# Shaping a minibinder against holo-[acyl-carrier-protein] synthase

The target, from *Filifactor alocis*: MVKGVGVDIVSIKRMSNLCSKHPRTIDRLFTEKEKYYFKQKNNSIETIASFFAVKESVAKALGTGFVGFSMKDIEIFHDSYGKPYVTLYSNARMALEEKEISYVHISISHERDNAIAFCVME

The starting 64-residue binder: MAINDDDFEERFDKELKKMSGFALRELMRRILSGKDDSDSHEEYFKILDEVKAEDEEIQKKLKK

A model of the two together, with the target as the first chain:
């Protein structure tokens, strides 16, 4: 049974401008492992925007609203086939367990102007 | 204005450090989902001030 869905769209141009003007913002949003992955992708703005969209999609799917967890409590990884998945920590993990969610599914797509991420929880 | 980029970055970063998780999330959503207009430091700080004011209002309601 689907227990939550979330979707988010992130402008790649606006992410590029934010990173250019305020590069330390990345340190506030992303874990060290995520930043390492960005570097392996030559700091691709598409990748950074996609990761932000995933975090937002997951938060929306949890339906947590004002639950106090950090953007870093939702961490994105890729499996050996390049498929994205997430691990939730701290208050985000507790929200997942409280809602008895067994699976979190992520899909990412992007084109020149936007990155989109979709999350289904069951 | 003769303010260098390091001064703006330091001010912005200090404000981000003080923000609740909710406020930071909302700030990023507005910056990243806005129109393709000017992305000046002034615009970013304008949005930051708006989000801070709204977050304060929400926190008051959550303590009822």

The site is mostly helical. Target Met15, Leu18, Leu29 and Phe52 form a hydrophobic patch that meets the binder's second helix. Around it lie target Arg14, Arg28, Glu56 and a ridge running from Lys21 to Arg24.

All structures and outcomes here are computational predictions, and none has been confirmed by experiment. Each step modifies the working design, the best so far, and its substitutions carry forward only if it improves on that design. Residues belong to the binder unless labelled as the target's.

## The hydrophobic patch and its rim

Step 1 combines Met28Val, Asp36Lys and Asp39Trp, and underperforms in silico. Met28 reaches from helix 2 to target Thr25, Leu29 and Phe52, a span that short, branched valine may not cover. The model cannot place this variant reliably, so that remains an inference.

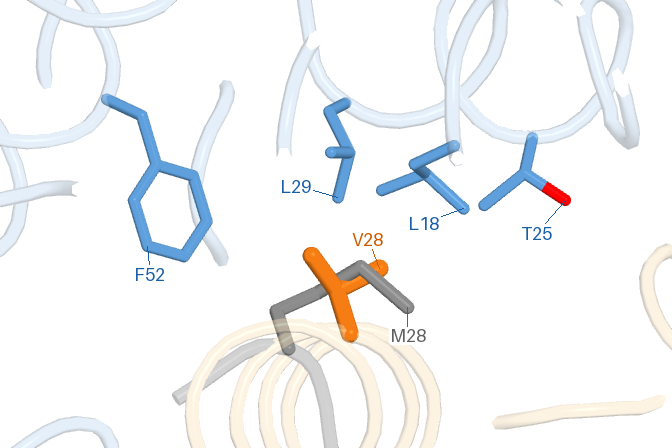
Met28Val near target Thr25, Leu29 and Phe52, with the old side chain gray, the new one orange and target residues blue. These views use one predicted model apiece and draw its polar contacts as dashes; the text goes by what most predictions agree on, which may be fewer bonds.

Step 2, with Phe22Tyr, Asp36Lys and Tyr44Phe, is far less likely to bind, by the model. Tyr44 on helix 3 lies against target Leu18, Lys21 and His22 and hydrogen-bonds to that leucine's backbone. Phenylalanine lacks the hydroxyl for this, though an uncertain pose leaves the cause open.

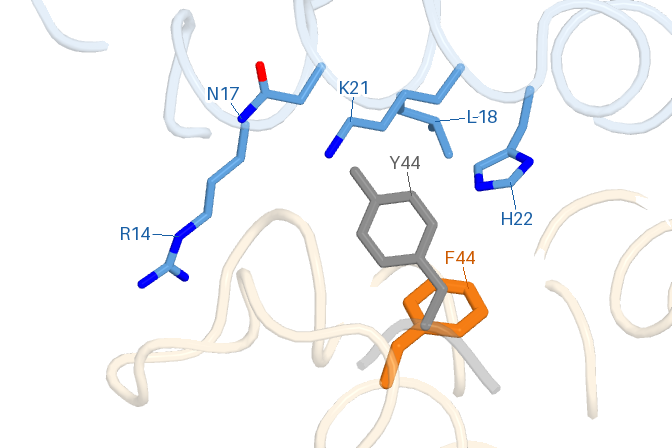
Tyr44Phe beside target Leu18, Lys21 and His22.

Step 3 brings Glu9Lys, Asp36Lys and Ile58Leu, and scores about level. Lys9 shifts from target Pro23 toward Lys21 and His22, Lys36 gains a backbone hydrogen bond with target Arg14, and position 58 stays off the interface. Asp13 loses its salt bridge to target Arg28, so gains and losses may cancel.

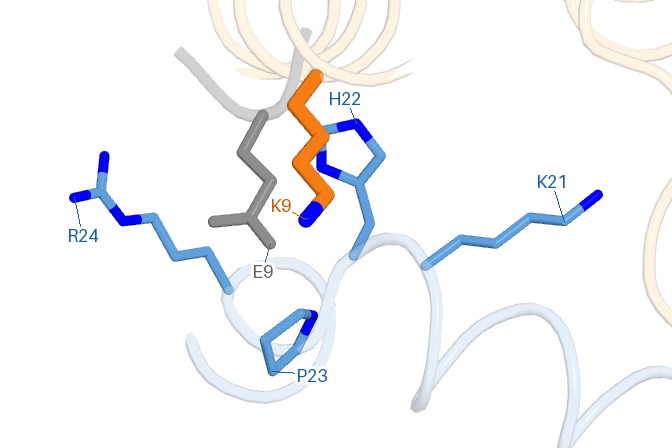
Glu9Lys along target Lys21, His22, Pro23 and Arg24.

Step 4 introduces Gly21Pro, Phe22His and Asp37Ala, and is predicted to strengthen binding. Pro21 rests on target Phe69, which glycine only grazed, and may stiffen the start of helix 2. His22 remains peripheral, while Ala37 gains a backbone hydrogen bond with target Arg14. All three carry forward, their separate contributions unknown.

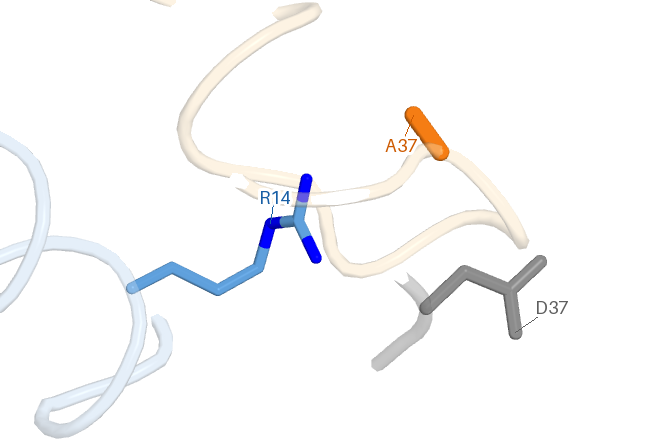
Asp37Ala near target Arg14, with the old binder laid onto the new pose.

## The connecting loop and the flanking helices

Step 5 makes Leu16Ser, Lys17Ala and Asp39Trp, and is inferior by the score. On helix 1, hydrogen bonds replace the side-chain packing against target Thr25 and Arg28, and Asp13 loses its salt bridge. In the loop, Trp39 touches target Asn17 and Lys21 but gives up aspartate's polar bonds, including a salt bridge to target Arg14.

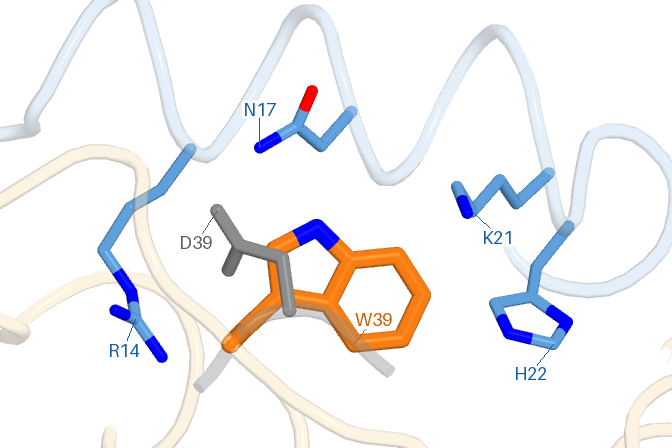
Asp39Trp among target Arg14, Asn17, Lys21 and His22.

With Asp39Glu and Lys64Gln, step 6 leaves predicted affinity essentially unchanged. Glu39 keeps only a contact with target Asn17, and position 64 is away from the site. Gly34 and Tyr44 gain hydrogen bonds, which may compensate, so the salt bridge from Asp39 looks dispensable.

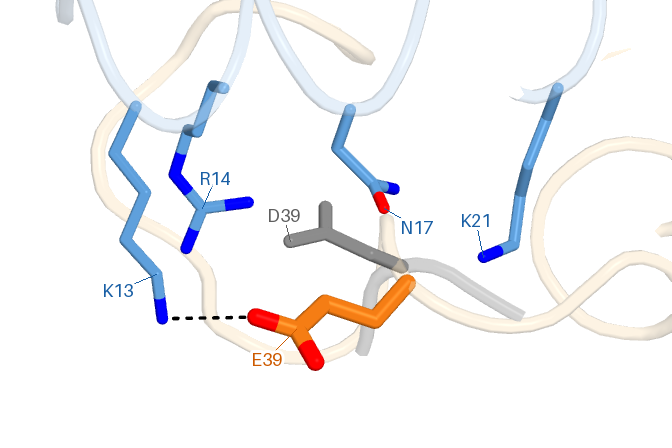
Asp39Glu near target Arg14, Asn17 and Lys21.

Step 7 tries Glu10Arg, Arg25Tyr, Ala37Tyr and Tyr44Leu, which together are expected to reduce affinity. Tyr25 trades a salt bridge with target Glu56 for a hydrogen bond, and Leu44 loses the ring's hold on target Leu18, Lys21 and His22. Tyr37 leans on target Arg14, apparently not enough to compensate, and Arg10 makes no lasting contact.

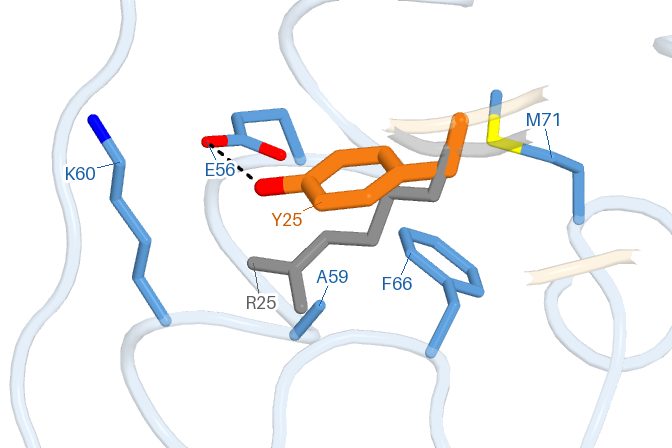
Arg25Tyr beside target Glu56, Phe66 and Met71.

Step 8 pairs Leu16Tyr with Ser38Trp and is predicted to weaken binding sharply. Tyr16 hydrogen-bonds to the backbone of target Arg28 but leaves Thr25, while Trp38 settles against target Asn17, Leu18 and His22. Glu9 and Lys17 lose their contacts, suggesting that the added bulk displaces helix 1.

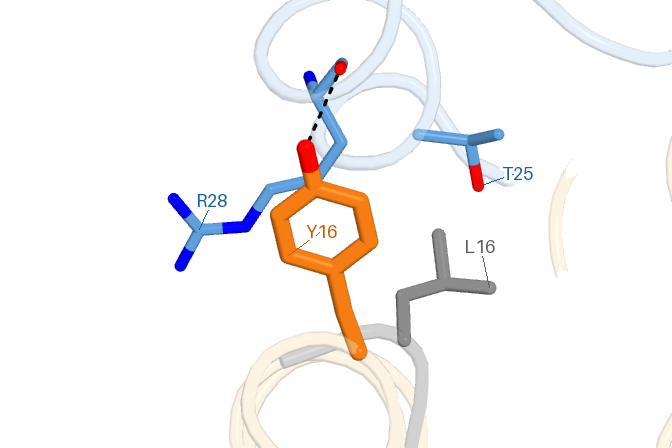
Leu16Tyr next to target Thr25 and Arg28.

## The face of helix 2

Step 9, comprising Lys17Arg, Leu32Tyr and Ser33Ala, underperforms badly in silico. Leu32 nestles among target Arg14, Met15, Leu18 and Phe52, where a larger ring with a polar tip may fit poorly. No dependable pose emerges to separate that possibility from the other substitutions.

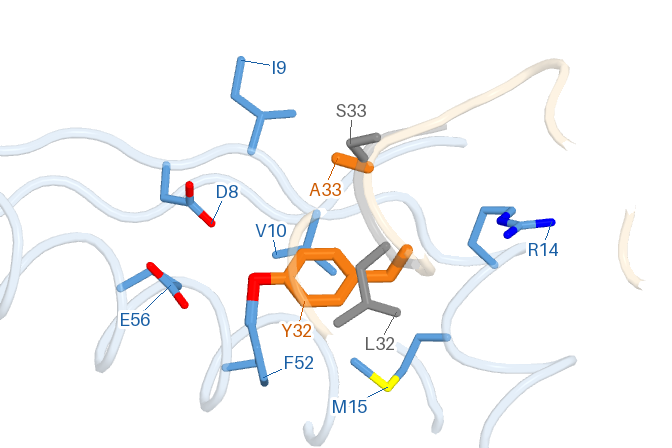
Leu32Tyr and Ser33Ala near target Val10, Arg14, Met15 and Phe52.

Step 10 substitutes Glu9Leu, Arg25Leu and Arg29Tyr, and the model finds it much less likely to bind. Its placement is uncertain, but leucine cannot reproduce Arg25's salt bridge with target Glu56. Losing Arg29 removes further positive charge near that acid.

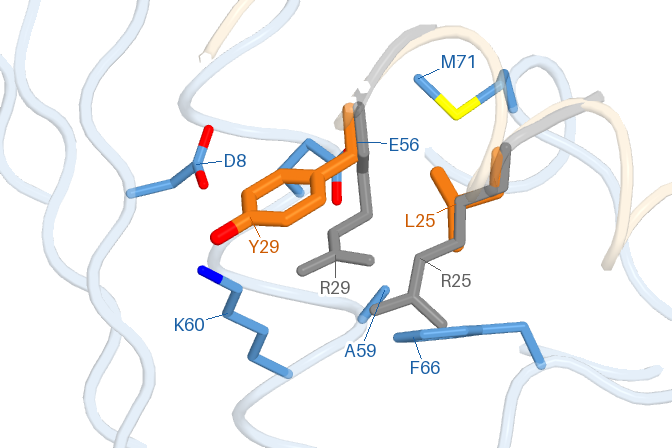
Arg25Leu and Arg29Tyr near target Glu56, Phe66 and Met71.

## The ridge and the strand

Step 11 applies Glu10Trp and Gly34Asp, with no appreciable change in the score. Tryptophan merely brushes target Arg24, as glutamate did. Asp34 gains a backbone hydrogen bond with target Arg14 but no salt bridge, so neither new side chain seems to add much.

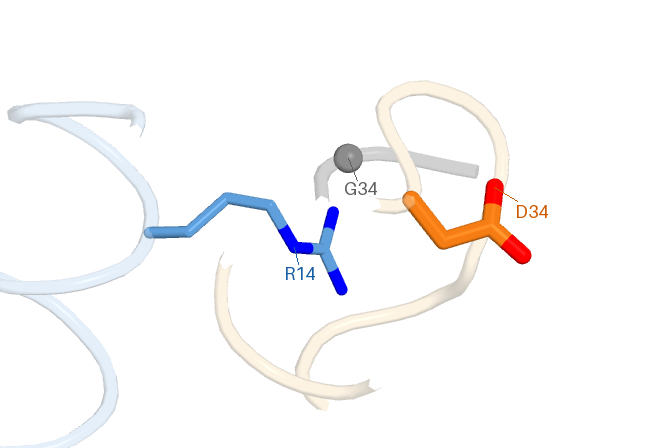
Gly34Asp beside target Arg14.

Step 12 combines Glu9Phe, Asp36Lys, Ser38Pro and His41Tyr, and outperforms the working design in silico. Glu9 touched only target Pro23, whereas Phe9 spreads across target His22, Pro23 and Arg24, plausibly because a broad ring suits their nonpolar portions. Tyr41 keeps the contact with target Lys21, and Lys36 and Pro38 hardly engage. All four are kept, with credit unresolved.

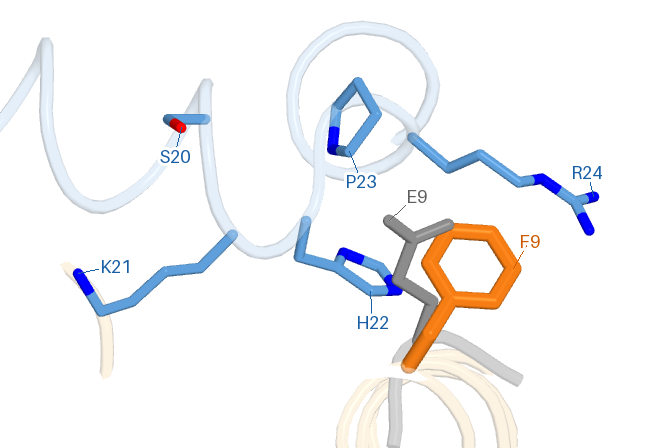
Glu9Phe against target His22, Pro23 and Arg24.

Step 13, Ser33His with Asp39Glu, is expected to enhance affinity. At the end of helix 2, His33 retains serine's hydrogen bond to the backbone of target Ile9, adds one to target Asp8 and rests against Val10. Glu39 only skims the surface, making histidine the likelier contributor, though it is not tested alone. Both join the working design.

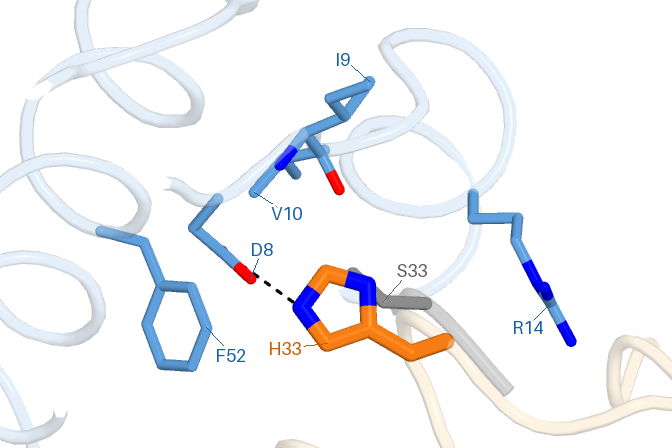
Ser33His beside target Asp8, Ile9 and Val10.

## The periphery and helix 3

Step 14 makes Ile3Leu, Met19Leu and Arg30His, and is less likely to bind, by the model. None of these positions has more than a glancing contact before or after, so their own contacts do not explain the drop. Elsewhere, Asp13 loses its salt bridge to target Arg28.

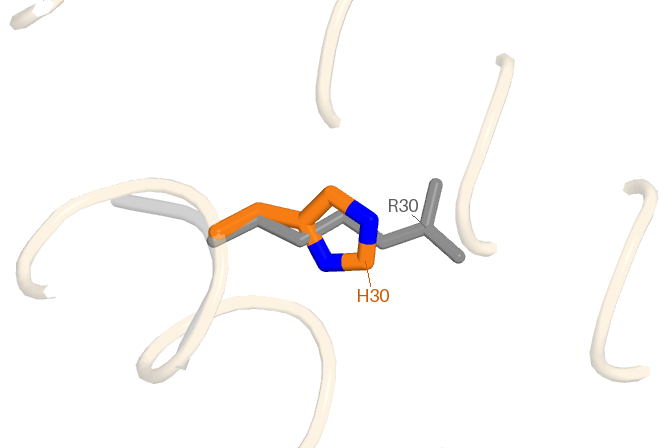
Arg30His, with no target residue close enough to be drawn.

Step 15 brings Glu10Asp, Glu39Ser and Tyr44Leu, and is far inferior by the score. The complex is too uncertain to read. Positions 10 and 39 are marginal, so suspicion falls on losing Tyr44, which both covers the target surface and hydrogen-bonds to target Asn17 and Leu18.

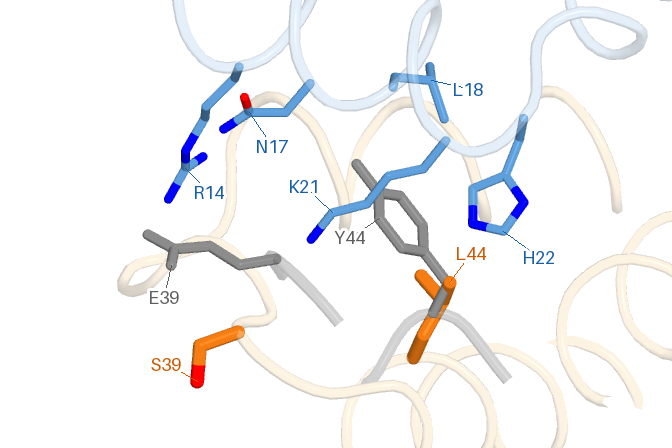
Tyr44Leu and Glu39Ser near target Asn17, Leu18, Lys21 and His22.

Asp13His, Lys35Leu, Tyr41Glu and Phe45Leu make up step 16, which is predicted to weaken binding. His13 loses the salt bridge to target Arg28, and Leu35 stays marginal. Glu41 hydrogen-bonds to target His22 where tyrosine lay against it, Leu45 no longer reaches that residue, and Phe9 leaves the ridge. Reduced aromatic coverage is a plausible part of the cost.

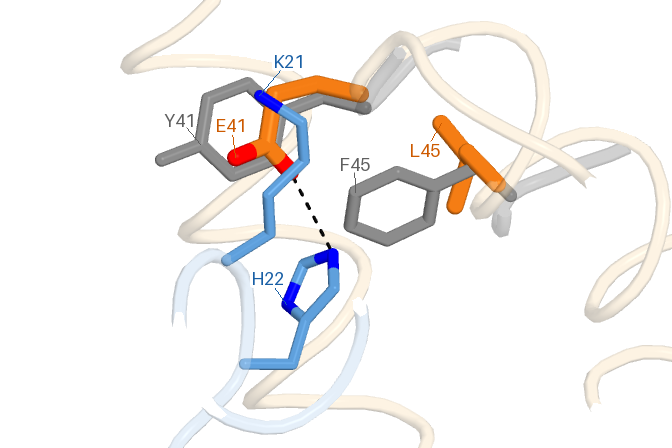
Tyr41Glu and Phe45Leu beside target Lys21 and His22.

## Around target Arg14 and Arg28

Step 17 tries Lys17Arg, Leu32Ile and Tyr44Phe, and expected affinity falls steeply. Although the chemistry looks conservative, isoleucine branches closer to the backbone, which may spoil the fit against target Arg14, Met15 and Phe52, and phenylalanine removes Tyr44's hydroxyl. The model offers no trustworthy pose to distinguish these effects.

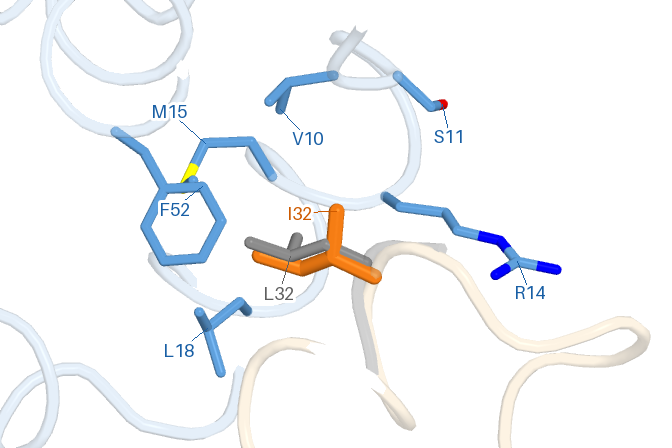
Leu32Ile among target Arg14, Met15, Leu18 and Phe52.

Step 18, Lys17Glu with Lys18Gly, underperforms by a wide margin in silico. Glu17 removes a like-charge pairing with target Arg28 and still touches it, but forms no salt bridge. Position 18 has no steady contact either way, yet glycine may destabilize helix 1, which would fit Leu16 slipping off target Thr25.

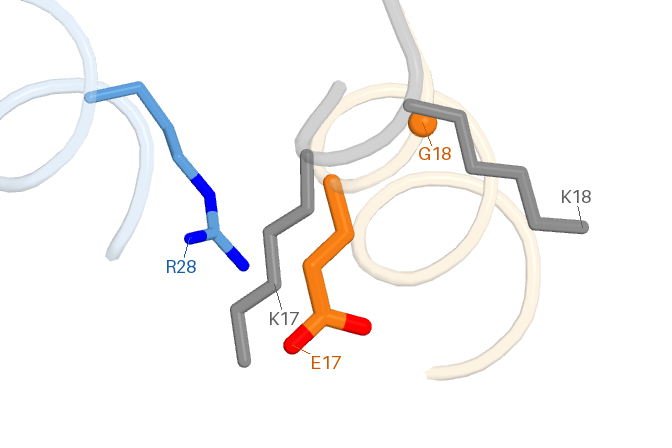
Lys17Glu and Lys18Gly near target Arg28.

## What this target wants

The best design comes from step 13 and carries the substitutions of steps 4, 12 and 13. It scores far above the start, with a confidently predicted interface.

Its sequence: MAINDDDFFERFDKELKKMSPHALRELMRRILHGKKAPESYEEYFKILDEVKAEDEEIQKKLKK

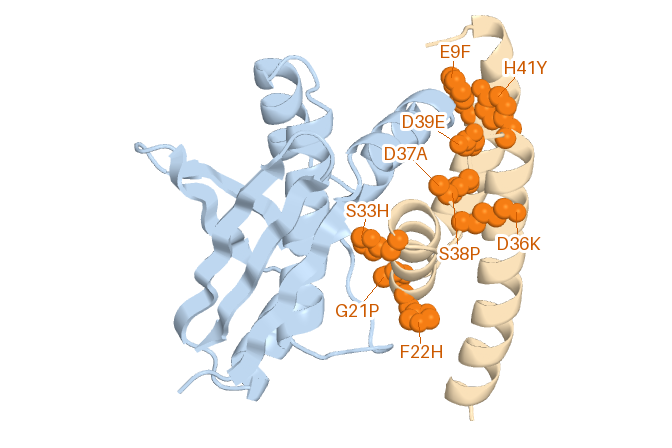
The final complex, with the target pale blue, the binder pale orange and side chains that differ from the start as orange spheres.

Because substitutions came in groups, individual preferences are inferred. On helix 2, the predictions favor hydrophobic Met28 and Leu32 in the central patch and positively charged Arg25 opposite target Glu56. Pro21 meets target Phe69 at one end, and His33 offers hydrogen bonds to the target strand at the other.

Along the target's Lys21 to Arg24 ridge, they favor aromatic rings at positions 9, 12, 41, 44 and 45. Position 44 fares best as tyrosine, which supplies both a ring and a hydroxyl. Helix 1 also contributes acidic Asp6 and Asp13, facing target Arg24 and Arg28 respectively, and aliphatic Leu16 against target Thr25.

The predictions discourage reshaping positions 16, 28, 32 or 44, removing the charge at 25, and placing glycine within helix 1. Every step that replaces Lys17 also scores lower, despite its positive neighbor on the target. Positions 10, 34, 36 and 39 appear more tolerant, although tryptophan at 38 or 39 features only in designs predicted to bind more weakly.